# Nanobody variants against a Bacteroidales oxidoreductase-like protein

The target is a Gfo/Idh/MocA-like oxidoreductase N-terminal domain-containing protein from Bacteroidales.

Target sequence: MGYKSFCCLLLLLTGNVSLRAQGIDDISPMAIYNIGLVGCDSIGVNVLKTFISTGEARCVAVFDEKTTLAESAEREITSIQDKAPLLYNDYCKMLDRRDLDIVLIAVSKEEQDKFFLKACEYDKNIYIEISQCLSPEEIQPLVDATHRMSGVVQVGRSSLGVNNMIARIKDFLSFLSGLKDKTSYPIESAVCLE

Starting nanobody, numbered sequentially along the chain: QLQLVESGGGLVQAGGSMRLSCAASGTIIDYTMGWHRQAPGKQRELVAKILDDFAVYDDSVKGRFTISRDNTKNTVYLQMNSLKVEDTAVYYCAAQSRRFPGEEYWGQGTQVTVSS

Here is the predicted structure of the unmutated complex.
Amino acid sequence: MGYKSFCCLLLLLTGNVSLRAQGIDDISPMAIYNIGLVGCDSIGVNVLKTFISTGEARCVAVFDEKTTLAESAEREITSIQDKAPLLYNDYCKMLDRRDLDIVLIAVSKEEQDKFFLKACEYDKNIYIEISQCLSPEEIQPLVDATHRMSGVVQVGRSSLGVNNMIARIKDFLSFLSGLKDKTSYPIESAVCLE
Amino acid sequence: QLQLVESGGGLVQAGGSMRLSCAASGTIIDYTMGWHRQAPGKQRELVAKILDDFAVYDDSVKGRFTISRDNTKNTVYLQMNSLKVEDTAVYYCAAQSRRFPGEEYWGQGTQVTVSS
């Protein structure tokens, strides 16, 4: 049994599974991820629109404790995609959706831990907007929660501009799709530097 | 493992229509299904993809092509209308697992030739 025979056997065993999925080829990803938006103000909606614009995501759910914001977001998102997202008034019911791939969290600093930690309990992939850096004491519970889950977590900082936001979103989606080994913006990256 | 077989390709005059089919060897419910194409000397490019009833199209085919799926027949279709010479390519069916996005399957391809 030589190298040639072993290589032929490996090719037969892999069937039609693409080596492209394992490589660093510049082929457009096929994925369409289902996003739930938490925090329906202009920051949340703008980050969500950027996700949708990649062609790799659609919005299936929106949630805000202020019902009028959720209703406004639903209408705005419906105008840019074919199917309207569902409005939720119960965050845990949204998280219970088995088809929900990504939770996009864009809420105030006072509320961020509540929504983040709950999404971790549901083992969701999380993109969280953190505009102000966090002290080591503030960030540690969030970091600890990520160690108890398998979902992918990434920090967004849309205040750094549109090009930065696009780059972060593409980085996140590439990591979810197995095209990257790790995210460039893990939760630890939200810590304040001295 | 999911096997994908394309059919329906061939020669068609510009302005004409053609329907491609992709038969899968198993259930496609949990997959994002799609069509890619590769023209001679060009890189393979996405044409259309669909998850459930949500479809995404390349700008060059939007309004002319329609992707659809029949989960009971484990089949995906690409209806191509108002065909142009630049649509000439080998068309590939692809499937990506929703559960394991790095897991992709590809068909062998079917040739579509649009003559003027």
């Amino acid at each position: 049994m030589g190298y040639k025979s072993f290589c032929c056997l490996l090719l037969l065993l892999t069937g039609n599974v693409s080596l492209r999925a394992q490589g660093i080829d510049d082929i457009s990803p096929m994925a369409i991820y289902n996003i739930g938006l938490v925090g329906c103000d202009s920051i949340g909606v703008n980050v969500l629109k950027t996700f949708i614009s990649t062609g790799e995501a659609r919005c299936v759910a929106v949630f805000d404790e202020k019902t009028t914001l959720a209703e406004s977001a639903e209408r705005e998102i419906t105008s840019i995609q074919d199917k309207a997202p569902l409005l939720y008034n119960d965050y845990c019911k949204m998280l219970d959706r088995r088809d929900l791939d990504i939770v996009l969290i864009a809420v105030s600093k006072e509320e961020q831990d509540k929504f983040f930690l709950k999404a971790c309990e549901y083992d969701k992939n999380i993109y969280i907007e953190i505009s102000q850096c966090l002290s080591p004491e503030e960030i540690q519970p969030l970091v600890d929660a990520t160690h108890r889950m398998s979902g992918v977590v990434q920090v967004g900082r849309s205040s750094l501009g549109v090009n930065n936001m696009i780059a972060r979103i593409k980085d996140f989606l590439s990591f979810l799709s197995g095209l990257k080994d790790k995210t460039s913006y893990p939760i630890e990256s939200a810590v304040c530097l001295e | 493992q999911l096997q994908l077989v394309e059919s329906g390709g061939g020669l068609v005059q510009a302005g004409g229509s053609m329907r491609l089919s992709c038969a899968a060897s198993g259930t496609i419910i949990d997959y994002t299904m799609g069509w890619h194409r590769q023209a001679p000397g060009k890189q393979r490019e996405l044409v259309a993809k669909i998850l459930d009833d949500f479809a995404v199209y390349d700008d060059s085919v939007k309004g002319r092509f329609t992707i659809s799926r029949d989960n009971t027949k484990n089949t995906v279709y690409l209806q191509m209308n108002s065909l142009k010479v630049e649509d000439t390519a080998v068309y590939y069916c692809a499937a990506q697992s929703r559960r394991f996005p790095g897991e992709e399957y590809w068909g062998q391809g079917t040739q579509v030739t649009v003559s003027s």

Every structure and binding effect described here is predicted by computation, not measured.

## 1. R98P

The CDR3 mutation R98P underperforms the starting design in silico. Binder Arg98 forms a salt bridge with target Asp101 and a hydrogen bond to the backbone of target Asp99. Proline can supply neither, which probably explains the loss, although the variant cannot be placed reliably on the target. The starting sequence remains the working design.

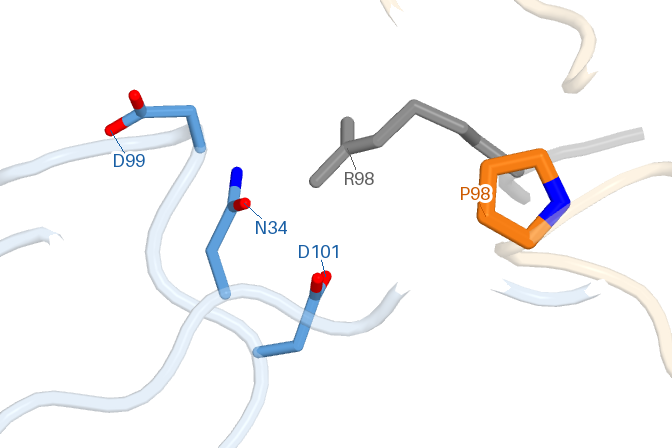
R98P beside target Asn34, Asp99 and Asp101, with the old side chain in gray, the new one in orange and target residues in blue. Here and below, any dashes link polar atoms that lie close in one sampled model; the text counts only contacts that most of the models share.

## 2. G34A/K49D

With G34A/K49D, predicted affinity decreases sharply, and the pair is dropped. Lys49 in CDR2 hydrogen-bonds to the backbone of target Pro29, Ala31 and Gly55 while lying against Met30 and Ile32. Aspartate is shorter and cannot donate those bonds. Gly34 in CDR1 only grazes target Met30, and its share of the loss cannot be separated.

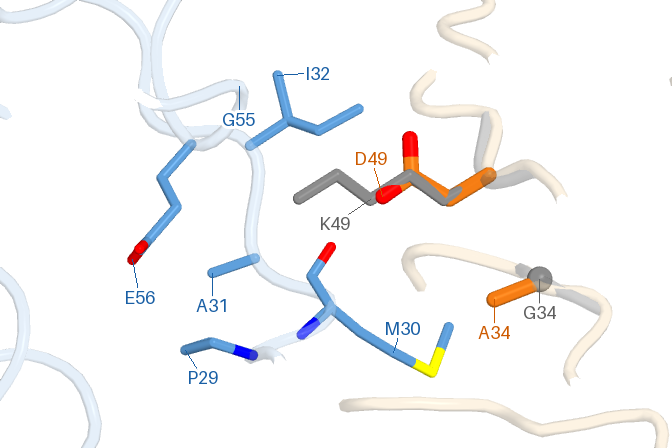
K49D and G34A with target Pro29 through Ile32, Gly55 and Glu56.

## 3. D52K/P101I

D52K/P101I is predicted to be highly damaging and is set aside. Asp52 in CDR2 pairs with target Arg58, so lysine would replace attraction with repulsion. Pro101 in CDR3 rests on Ser177 in a target helix, and isoleucine could change the shape of the binder loop. Either mutation may be responsible.

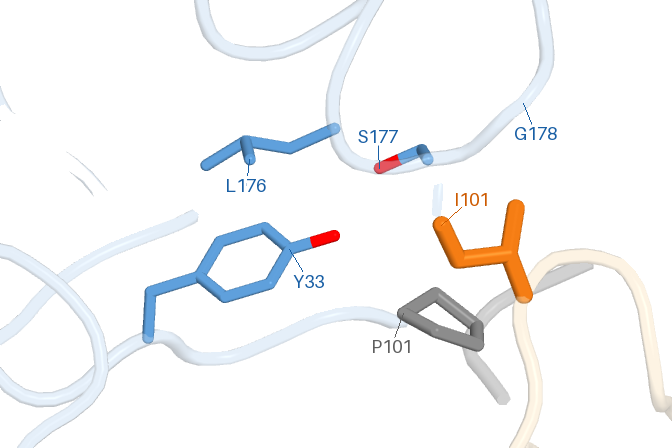
P101I near target Tyr33, Leu176, Ser177 and Gly178.

## 4. T32V/L51V

T32V/L51V is far inferior by the score, so the working design stands. Thr32 in CDR1 sits against target Met30 and Ile32, and Leu51 in CDR2 also meets Ile32. Valine looks chemically reasonable beside these nonpolar residues, yet no dependable bound arrangement emerges. The contacts do not explain so large a loss.

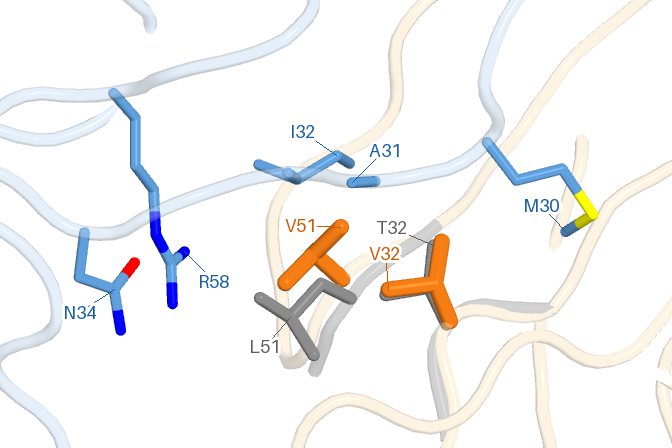
L51V and T32V with target Met30, Ala31, Ile32, Asn34 and Arg58.

## 5. G34K/D53R

G34K/D53R is predicted to impair binding severely and is not kept. Asp53 in CDR2 lies at the fringe of target Arg58 and Lys83, where arginine would add positive charge to an already positive patch. Lysine at binder position 34 also puts a long, charged side chain near target Met30. Repulsion and crowding are both plausible causes.

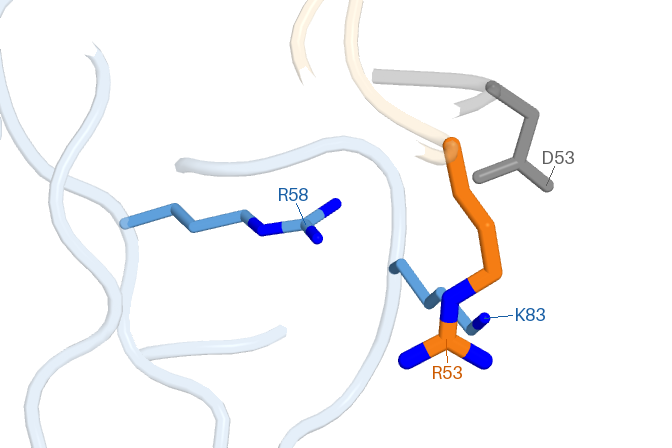
D53R beside target Arg58 and Lys83.

## 6. D52A

D52A alone greatly decreases predicted affinity and is discarded. Alanine removes the carboxylate that binder Asp52 offers to target Arg58, and the modelled complex becomes uncertain. Since no opposing charge is introduced, the result suggests that the salt bridge itself matters in the starting arrangement.

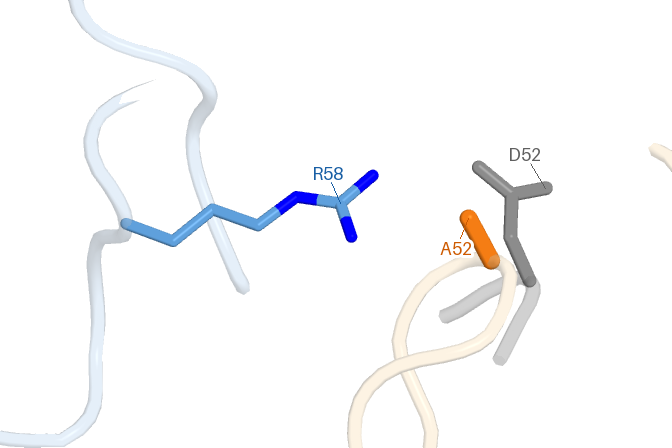
D52A beside target Arg58.

## 7. L51A/F54Y

The CDR2 pair L51A/F54Y outperforms the working design in silico and replaces it. Binder Ala51 still reaches target Ile32 despite its smaller size. Binder Tyr54 keeps the ring contacts with target Ile32 and Arg58 and extends to Gln81, a polar neighbour that may suit its hydroxyl.

The nanobody also shifts: its Arg98 settles against target Tyr33 and Asp101 but gives up the hydrogen bond to the Asp99 backbone. The gain cannot be assigned to either mutation alone.

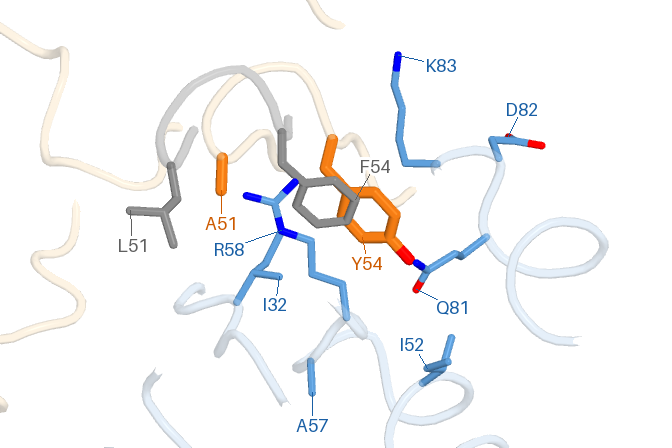
F54Y and L51A with target residues including Ile32, Arg58, Gln81 and Lys83.

## 8. G34I

G34I underperforms heavily in silico and is dropped. Binder Gly34 makes only glancing contact with target Met30, but having no side chain may be its advantage. Isoleucine could crowd Met30 or the binder residues around it, a reading that also fits the paired designs carrying alanine or lysine here.

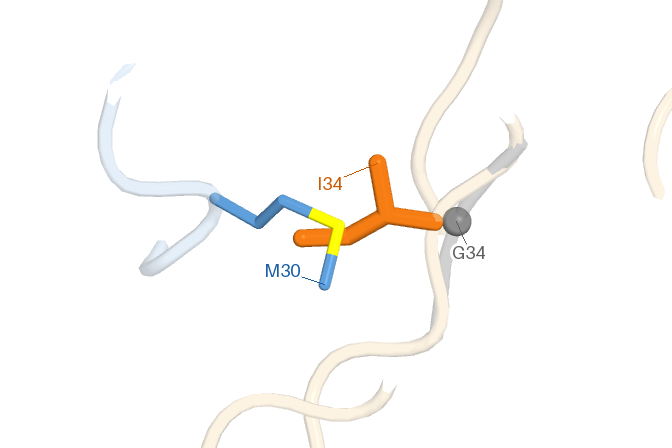
G34I beside target Met30.

## 9. K49S/Y105K

Predicted affinity decreases steeply with K49S/Y105K, and neither mutation is kept. In the working design, binder Lys49 bonds to the backbone of target Met30 and Gly55 and lies along Met30 and Ile32. Serine is probably too short to do the same. Tyr105 in CDR3 has no consistent target contact, making Lys49 the likelier source of the loss, though an effect on the loop remains possible.

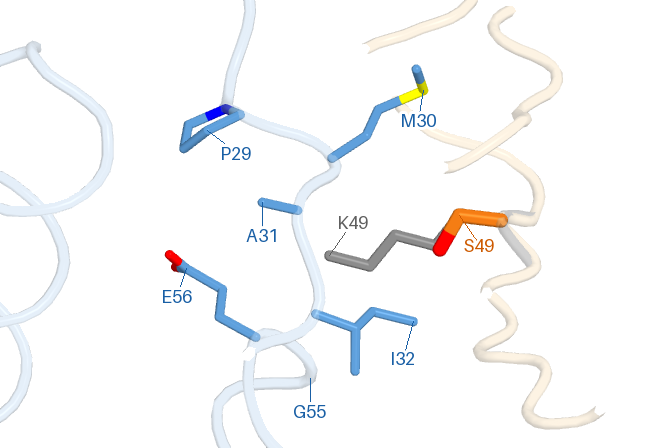
K49S with target Pro29 through Ile32, Gly55 and Glu56.

## 10. P101T

P101T is predicted to be very damaging, leaving the working design unchanged. Binder Pro101 now only brushes target Leu176, Ser177 and Gly178, and such light contact does not account for the result. Proline's restricted backbone may hold CDR3 in a useful shape that threonine does not maintain.

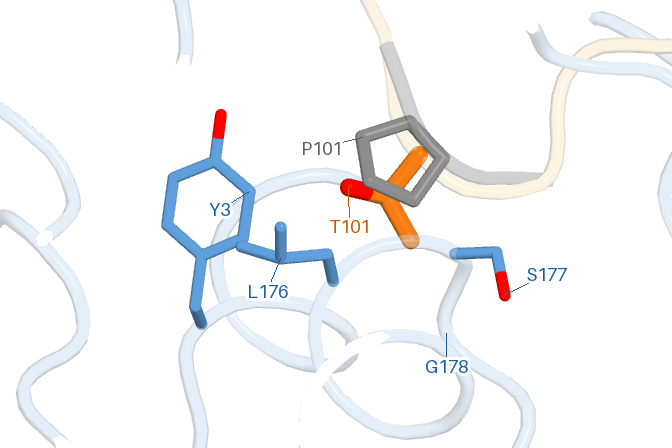
P101T near target Tyr3, Leu176, Ser177 and Gly178.

## 11. G34L/R98W

By the score, G34L/R98W is markedly inferior and is set aside. Tryptophan might lie against target Tyr33 as binder Arg98 does, but it cannot keep the salt bridge to target Asp101. Leucine at binder position 34 again adds bulk near target Met30. Substitutions at each position have already fared poorly alone, so both may contribute.

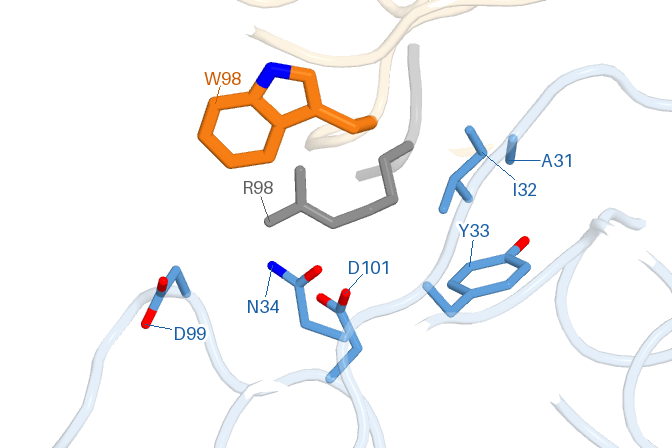
R98W with target Ala31 through Asn34, Asp99 and Asp101.

## 12. T32V/A51R

T32V/A51R is predicted to improve binding, and both mutations enter the working design. Binder Val32 keeps threonine's contacts with target Met30 and Ile32. Where Ala51 meets only target Ile32, Arg51 lies against Ile32 and Asn34, hydrogen-bonds to the backbone of Ile32 and Asp99, and forms a salt bridge with Asp101. Its long stem and charged tip seem well matched to a nonpolar patch bordered by an acidic loop.

As the binder moves, its Lys49 loses the bond to the target Met30 backbone, and its Arg98 no longer rests against target Tyr33 and Asp101. The new contacts point to Arg51, but this pair does not isolate it. Val32 also appears in design 4, so its presence alone does not decide the outcome.

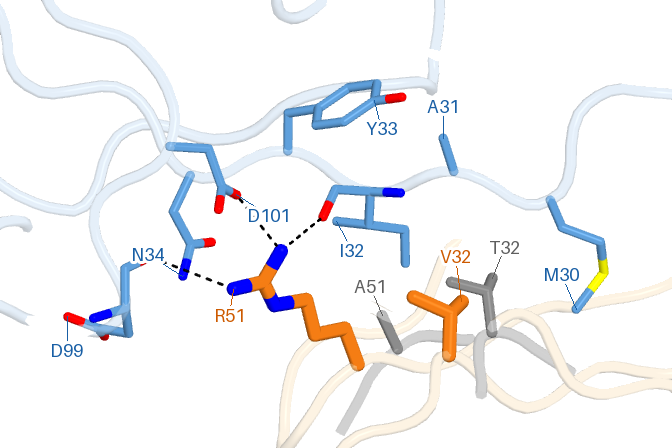
A51R and T32V with target Met30 through Asn34, Asp99 and Asp101.

## 13. I50F

I50F causes a large decrease in predicted affinity and is discarded. Ile50 in CDR2 scarcely reaches target Ile32, so direct contact explains little. It sits between binder Lys49 and Arg51, and a bulky ring could disturb the structure that positions them.

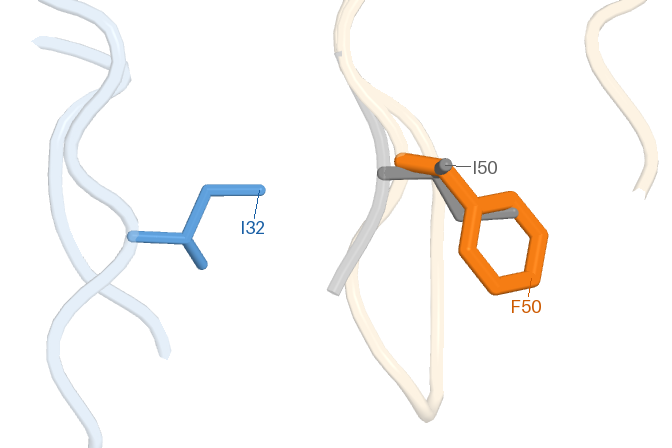
I50F beside target Ile32.

## 14. D53N/P101L

In silico, D53N/P101L underperforms by a wide margin and is not kept. Binder Asp53 now forms a salt bridge with target Arg58, which neutral asparagine cannot preserve. Leucine replaces binder Pro101, which only skims target Tyr33, Leu176 and Ser177. Losing that proline is already costly in design 10, so the value of the Asp53 charge remains unresolved.

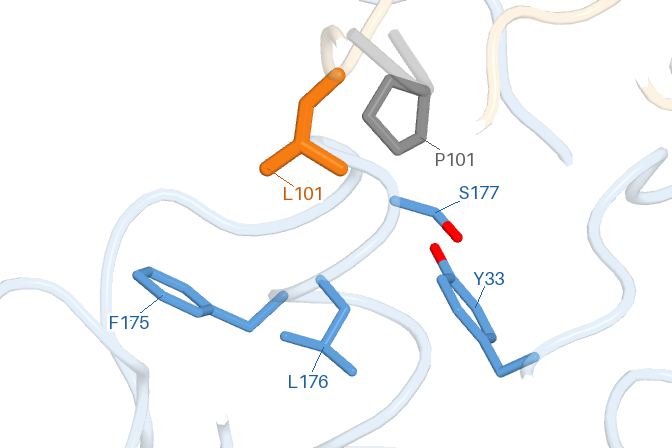
P101L near target Tyr33, Phe175, Leu176 and Ser177.

## 15. R51G

R51G is predicted to impair binding greatly, so arginine stays. Glycine removes the side chain that bonds to the target backbone at Ile32 and Asp99 and pairs with Asp101. This single mutation supports a major role for Arg51 in the working design, although glycine may also loosen CDR2.

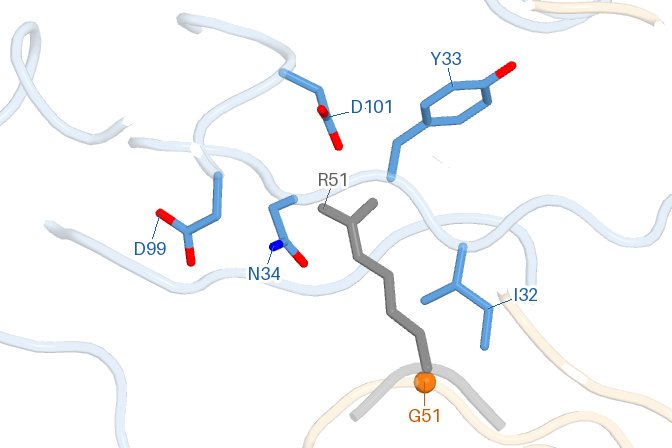
R51G with target Ile32, Tyr33, Asn34, Asp99 and Asp101.

## 16. E104I

E104I is predicted to be advantageous and is carried forward. Glu104 in CDR3 has marginal contact with target Ile27 and Met30, and isoleucine likewise only grazes Met30. The binder shifts, bringing its Asp53 against target Lys83. Removing a charge near nonpolar residues may help, but the local contacts offer no clear explanation.

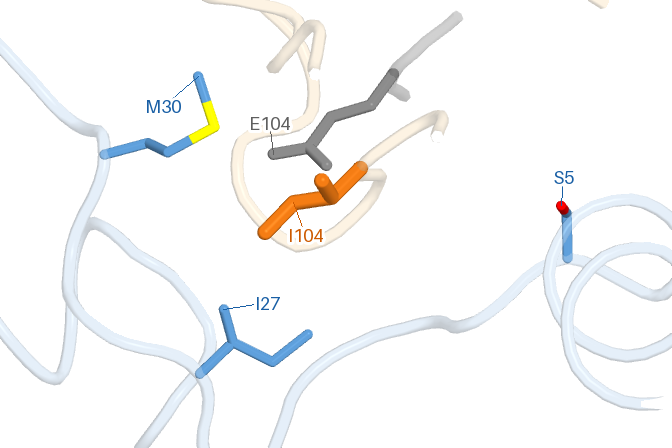
E104I near target Ser5, Ile27 and Met30.

## The best design and what the target favors

The best design carries T32V/L51R/F54Y/E104I and is far superior to the start by the score. Its interface is predicted with moderate confidence.

Final sequence: QLQLVESGGGLVQAGGSMRLSCAASGTIIDYVMGWHRQAPGKQRELVAKIRDDYAVYDDSVKGRFTISRDNTKNTVYLQMNSLKVEDTAVYYCAAQSRRFPGEIYWGQGTQVTVSS

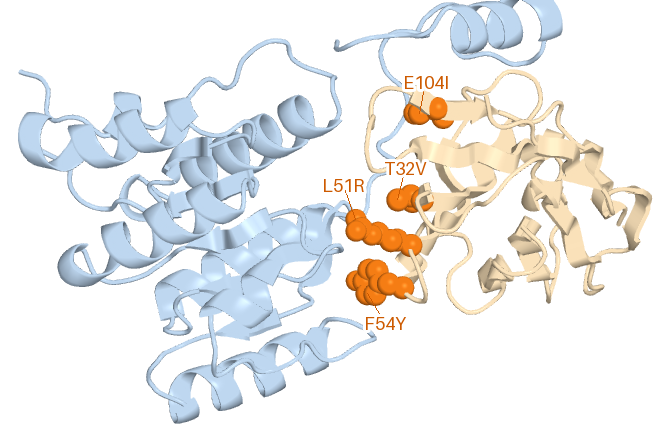
The whole final complex, with the target in pale blue, the binder in pale orange and side chains that differ from the start as orange spheres.

The predictions favor a binder that surrounds the target loop from Pro29 to Ile32. Binder Val32, His36, Ala94 and Gln96 gather around target Met30, while Lys49, Arg51 and Gln96 hydrogen-bond to the loop's backbone. Long, positive side chains suit binder positions 49 and 51, with Arg51 also reaching target Asp101. An aromatic ring at position 54 covers target Ile32 and Arg58, and tyrosine extends to Gln81.

Near target Arg58 and Lys83, the predictions favor acidic CDR2 residues. Binder Asp53 makes those salt bridges in the final model. Asp52, important at the start, ends up close to the like-charged target Asp99, so its final role is uncertain. At the binder's peripheral position 104, isoleucine is favored over glutamate.

The predictions argue against adding a side chain at binder Gly34, enlarging Ile50, replacing Pro101 or Arg98, or shortening Lys49 or Arg51. Gly34, Ile50 and Pro101 show that a residue with little target contact can still be costly to change.